The target is the ricin B-type lectin domain of probable alpha-galactosidase A from Aspergillus terreus.

Target sequence: RVDAVSTGIVFNTASGNCLTGDAAGVGFAPCTGGEKQIWQVRGSELRPLSLLGECLTADGTRLSLRPCAGDEAQMWSYHISGNLKSGHEGGCLTEGHGVASCGWELNSQVFGLPSGVRVSG

Starting binder sequence: NLQLMSMEEFKLFERLLPKAVEEMLRKAREEGKSDELIDNIKSFGEAAREIMEDENLSEDEKFQRLLSIIQEDPKFRSNHFRVRNMAIFIAQQ

Predicted complex (target, then binder):
């Protein structure tokens, strides 16, 4: 069985900024359509096209890109409320703060993901 | 421009909008969210419903009008994605 792969941008719905990753790091920036802002959502993993083989990783309260290793810190679930929740300690992707306690009322934690990504209840 | 909604997502959204808004409001109330957030979800739902129910608009015009209101208001943008995700979740059942 092959996990579904959806490809596209990951962006904060309020700011309109795009998740951006390269060898220098990961963060949010204005959307340009460049490969640093194109992500493969592969099962629970988010992989940037700019660095094949690396996965968005919850590193405490910070975000990093690290080689994909099947780690809980590299697993993300996309929820009804728009949150991307980390498999590590249950924090949520947060623009301007890396990973923070989940609160879907917080617009900094509401994201748009590519079509076809599974939504968890 | 941001990819706010594909045409296929729009068709799903149009079909399931009332139920998705109702369920999103139930979720917000059950989780004890503020009256402000609940009112913002209602406001988005009402604006979207008015567009979907306008018999003077073609399907393309409804799509473009919906995109326009979402692009202009960050609160509508966030609640669009919440309601959209609820519609997707409902469709997965």

All structures and effects on binding described here were computed, not measured in an experiment.

## Mutant 1: Ser78→Ala

Ser78→Ala, in the binder's fourth helix, was predicted to boost binding and was carried forward. Serine had hydrogen-bonded to target Thr13, whereas alanine only grazed Thr13 and Val110. Nearby, binder Arg82 came to rest against target Val110. The hydroxyl's bond may not have repaid the cost of shedding water there.

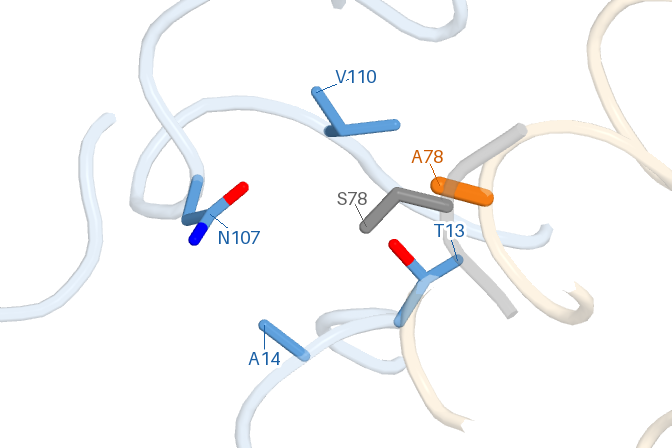
Ser78→Ala beside target Thr13, Asn107 and Val110, with the old side chain gray, the new one orange and target residues blue. The close-ups each come from a single predicted structure, whose polar contacts are dashed; the text counts only contacts that most of the models share.

## Mutant 2: Arg77→Phe

With Arg77→Phe in helix 4, the design was expected to be a weaker binder, so arginine stayed. Arginine had lain against target Thr13 and hydrogen-bonded to the backbone of Thr13 and Ala14. Phenylalanine lost those bonds and contacted target Phe11 and Thr13, while binder Phe81 lost touch with Phe11. Either the missing bonds or the ring's disturbance of its neighbours could have been responsible.

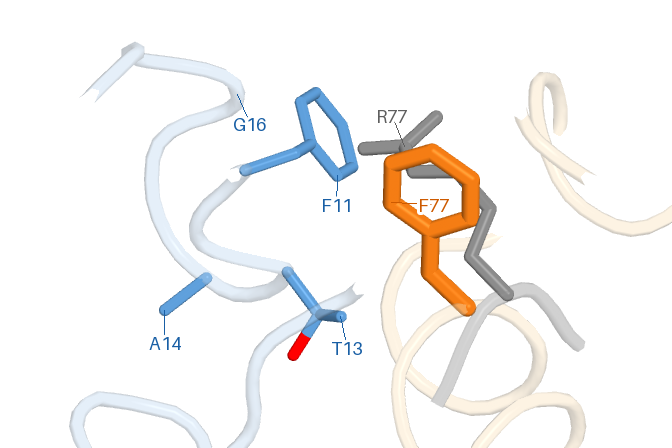
Arg77→Phe with target Phe11, Thr13, Ala14 and Gly16.

## Mutant 3: Lys33→Gln

Lys33→Gln, in the loop after helix 1, was predicted to boost binding and joined Ala78 in the best design so far. Glutamine kept lysine's contact with target Trp104 but gave up a salt bridge to Glu105, which gained a hydrogen bond from binder Ser34. A neutral side chain may sit more comfortably beside the indole ring, though the contacts alone do not establish why.

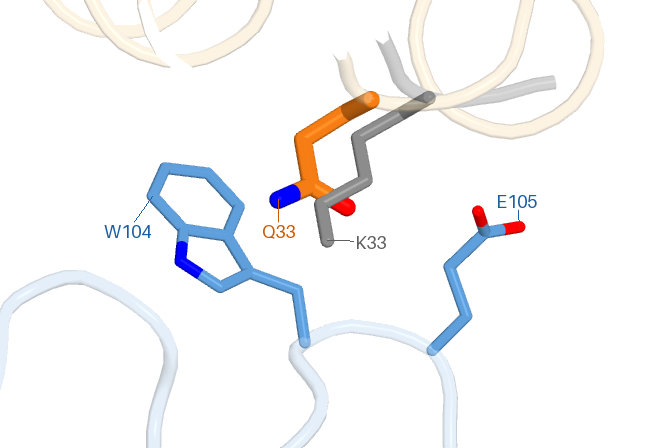
Lys33→Gln with target Trp104 and Glu105.

## Mutant 4: Ser34→His

In the same loop, Ser34→His left predicted binding about the same and was not kept. Serine had hydrogen-bonded to target Glu105 through both backbone and side chain, while histidine found no lasting partner. Those bonds therefore seemed dispensable, and an unlikely explanation for the previous gain.

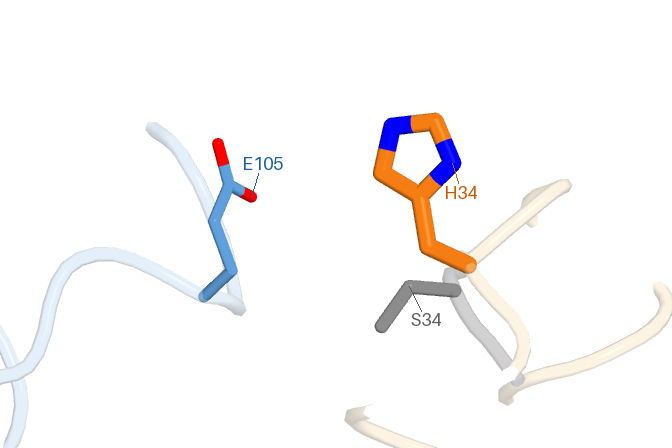
Ser34→His with target Glu105.

## Mutant 5: Glu9→Asn, Met24→Val, Pro74→Asn

Combining Glu9→Asn and Met24→Val in helix 1 with Pro74→Asn in helix 4 made no appreciable difference to predicted binding, and none was retained. Asn9 preserved a hydrogen bond to target Ser115 but lost one to the Gly116 backbone. The shorter Val24 scarcely reached target Ile80 and Trp104, where methionine had packed, while Asn74 made closer contact with target Ala14. Small losses and gains may have cancelled.

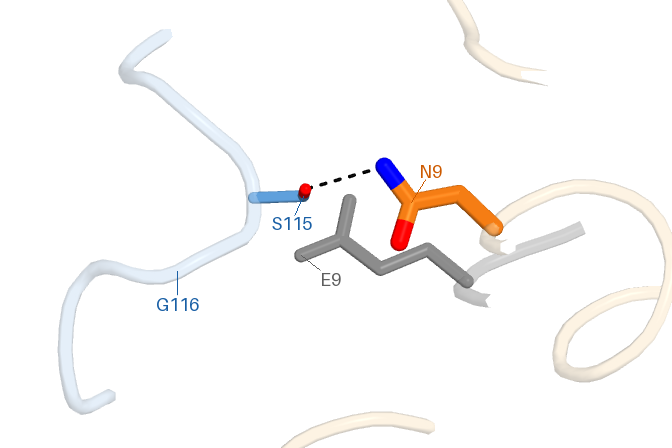
Glu9→Asn with target Ser115 and Gly116.

## Mutant 6: Phe81→Ser

The helix 4 mutant Phe81→Ser was expected to bind about as well as the best design so far and was set aside. The ring had covered target Phe11, Thr13 and Gly112, whereas serine made only glancing contacts. New hydrogen bonds from binder Gln3 and Arg84 to the target backbone may have offset the lost aromatic packing.

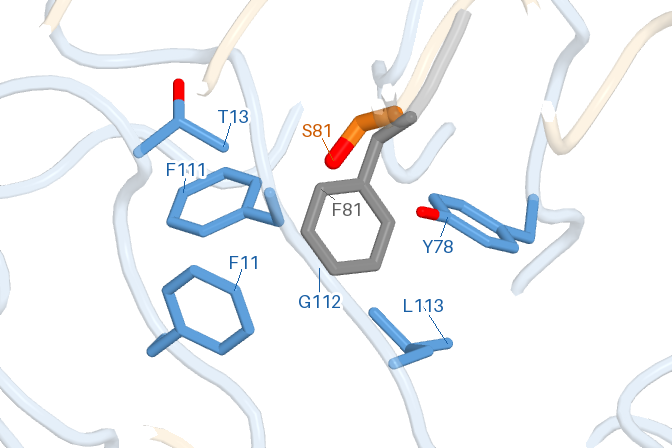
Phe81→Ser with target Phe11, Thr13, Tyr78 and Gly112.

## Mutant 7: Asp60→Glu, Ala78→Gln, Phe89→Tyr

Predicted binding held steady with Asp60→Glu in helix 3 plus Ala78→Gln and Phe89→Tyr in helix 4, and the set was dropped. Position 60 had no stable target contact in either form. Gln78 packed against target Thr13 and Val110 and hydrogen-bonded to Asn107, while Tyr89 kept phenylalanine's partners. The added contacts brought no evident net benefit.

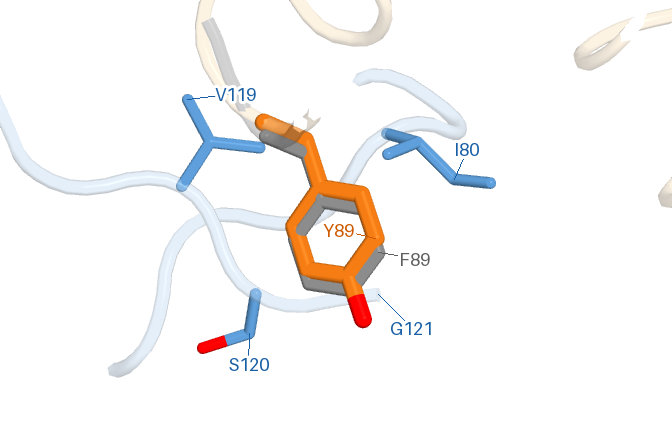
Phe89→Tyr with target Ile80, Val119, Ser120 and Gly121.

## Mutant 8: Glu9→Asp, Gln33→Ala, Phe89→Gln

Together, Glu9→Asp, Gln33→Ala and Phe89→Gln were predicted neither to boost nor to diminish binding, and were not adopted. Asp9 only brushed target Ser115, and Ala33 no longer reached target Trp104. Gln89 still lay against target Ile80 and Val119, exchanging contact with Ser120 and Gly121 for a hydrogen bond to the Val119 backbone. In this combination, an aromatic ring at position 89 appeared optional.

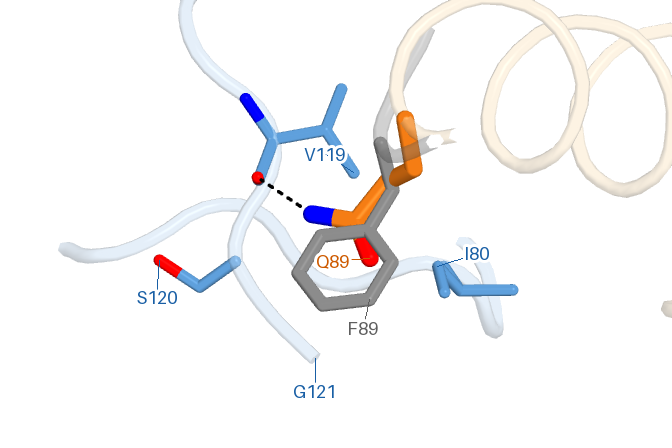
Phe89→Gln with target Ile80, Val119, Ser120 and Gly121.

## Mutant 9: Met5→Tyr

Met5→Tyr, in the binder's N-terminal loop, had little effect on predicted binding and was left behind. Methionine had only skimmed target Ser115, and tyrosine made no persistent contact, consistent with a peripheral position.

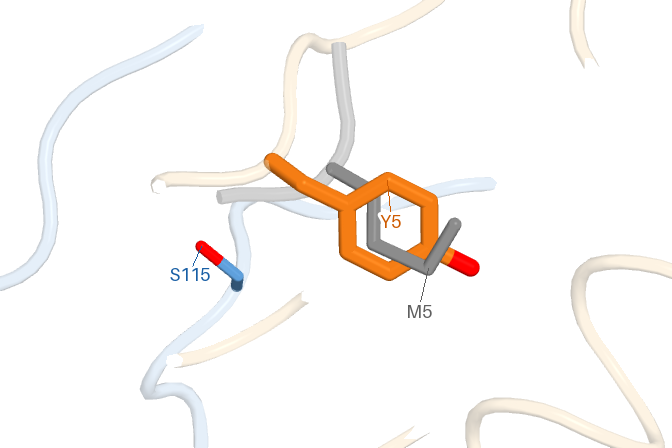
Met5→Tyr with target Ser115.

## Mutant 10: Arg84→Val

Arg84→Val in helix 4 was expected to give a comparable binder, so arginine remained. Its hydrogen bond to the backbone of target Leu113 disappeared, and valine offered no replacement. That bond apparently contributed little.

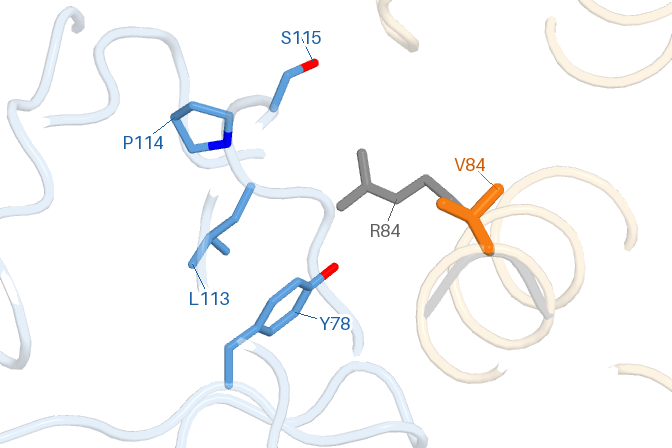
Arg84→Val with target Tyr78, Leu113, Pro114 and Ser115.

## Mutant 11: Glu9→Asp, Met24→Leu, Ala78→Met

The mutant carrying Glu9→Asp, Met24→Leu and Ala78→Met was expected to be a slightly stronger binder and became the best design so far. Asp9 kept the hydrogen bond to target Ser115 but not Gly116, and Leu24 kept contact with target Trp104 but not Ile80. Met78 extended onto target Asn107 and Val110. Its long, flexible, nonpolar side chain plausibly helped, but binder Lys27 and Arg84 also gained hydrogen bonds, and no single mutation can be credited.

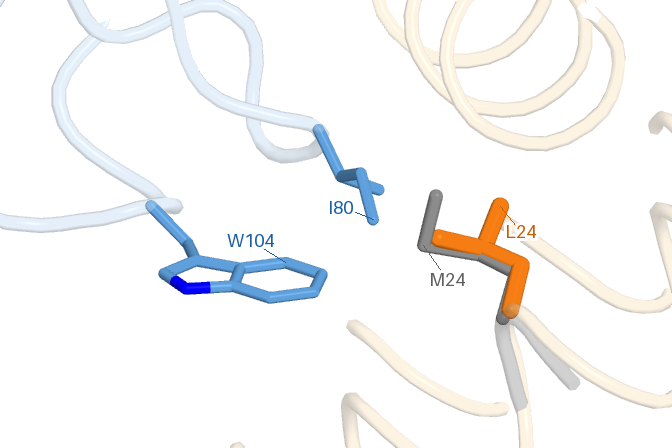
Met24→Leu with target Ile80 and Trp104.

## Mutant 12: Arg77→Val

Arg77→Val left predicted binding essentially unchanged and was not carried forward. Valine still rested on target Thr13 but lacked arginine's bonds to the Thr13 and Ala14 backbone. Although the surrounding design had changed, this suggested that phenylalanine's earlier penalty came more from its bulky ring than from losing those bonds.

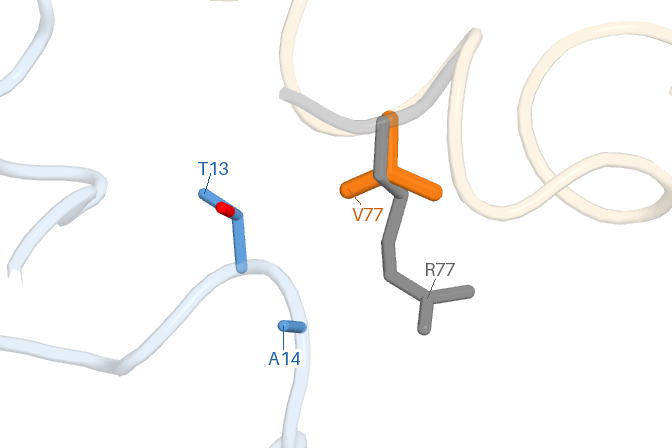
Arg77→Val with target Thr13 and Ala14.

## Mutant 13: Phe13→Leu, Ser43→Ala, Phe89→Tyr

No real change in binding was predicted for Phe13→Leu in helix 1, Ser43→Ala in helix 2 and Phe89→Tyr together, and none was kept. Binder positions 13 and 43 had no regular target contact before or after, and Tyr89 occupied the same patch as phenylalanine.

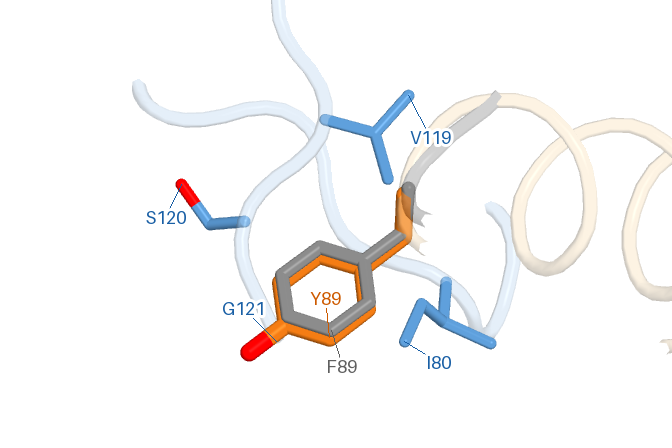
Phe89→Tyr beside target Ile80 and Val119 through Gly121.

## Mutant 14: Arg82→Met

Arg82→Met in helix 4 was predicted to diminish binding sharply and was rejected. Arginine had packed against target Ser81 and Trp104 and hydrogen-bonded to the backbone of both. Methionine has no equivalent of the guanidinium group that donates such bonds, so it probably removed an anchor. The mutant could not be placed reliably on the target, leaving its own contacts unknown.

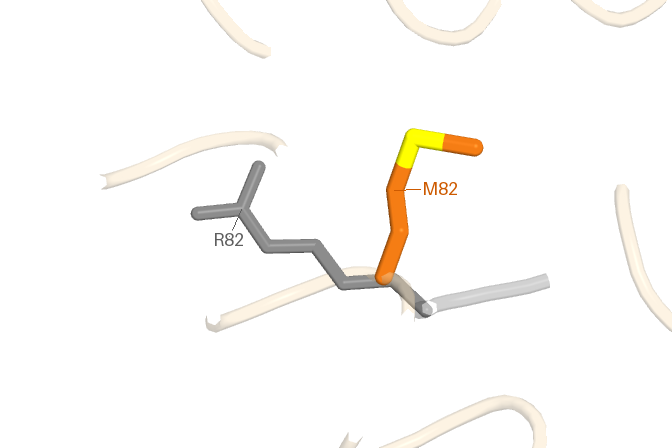
Arg82→Met, with the old binder superimposed on the new pose.

## Mutant 15: Phe89→Tyr

On its own, Phe89→Tyr was expected to give an equivalent binder, and phenylalanine stayed. Both rings lay across target Ile80, Val119, Ser120 and Gly121, and the added hydroxyl found no hydrogen-bond partner on the target.

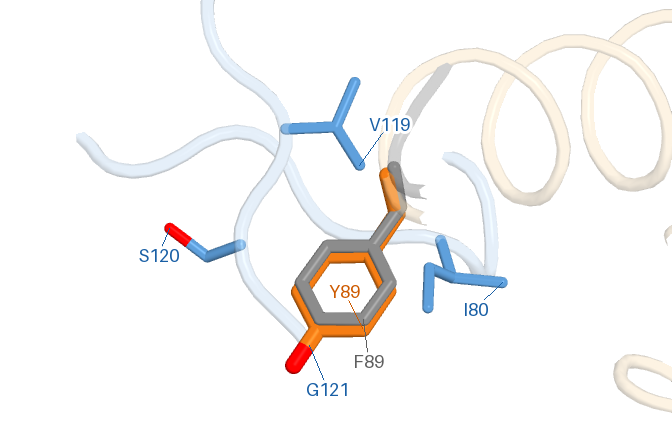
Phe89→Tyr with target Ile80, Val119, Ser120 and Gly121.

## The final design

The best design overall was mutant 11, which differed from the start by Glu9→Asp, Met24→Leu, Lys33→Gln and Ser78→Met. It was expected to be a far stronger binder than the starting design, and its interface was modelled with confidence.

Final binder sequence: NLQLMSMEDFKLFERLLPKAVEELLRKAREEGQSDELIDNIKSFGEAAREIMEDENLSEDEKFQRLLSIIQEDPKFRMNHFRVRNMAIFIAQQ

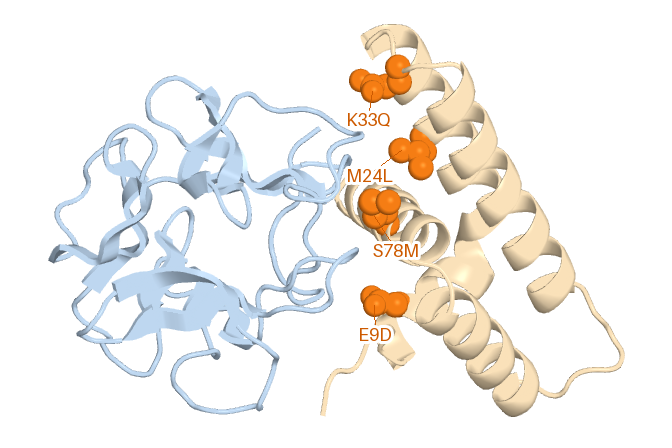
The final complex, with the target pale blue, the binder pale orange and side chains that differ from the start as orange spheres.

## What this target wants

The predictions favored an interface carried by binder helix 4, above all by an arginine at position 82 bridging the backbones of target Ser81 and Trp104. Binder Asn85 hydrogen-bonded to target Tyr78 and His79, while binder Met86, Ile88 and Phe89 covered the hydrophobic patch around target Ile80 and Val119. Of these four binder positions only 89 was varied, and it accepted tyrosine or, in combination, glutamine. At binder position 78, alanine was preferred to serine, and methionine belonged to the best combination.

A second cluster, binder Leu24, Lys27, Ala28, Glu31, Gln33 and Leu37, surrounded target Trp104. Here the predictions favored neutral glutamine over lysine at position 33, even at the price of a salt bridge.

The changes they disfavored were methionine at binder position 82 and, less severely, phenylalanine at 77, where arginine or the compact valine was acceptable. Binder Ser34, Phe81 and Arg84 could each be replaced with little predicted effect, so a visible contact alone was a poor guide to which side chains mattered.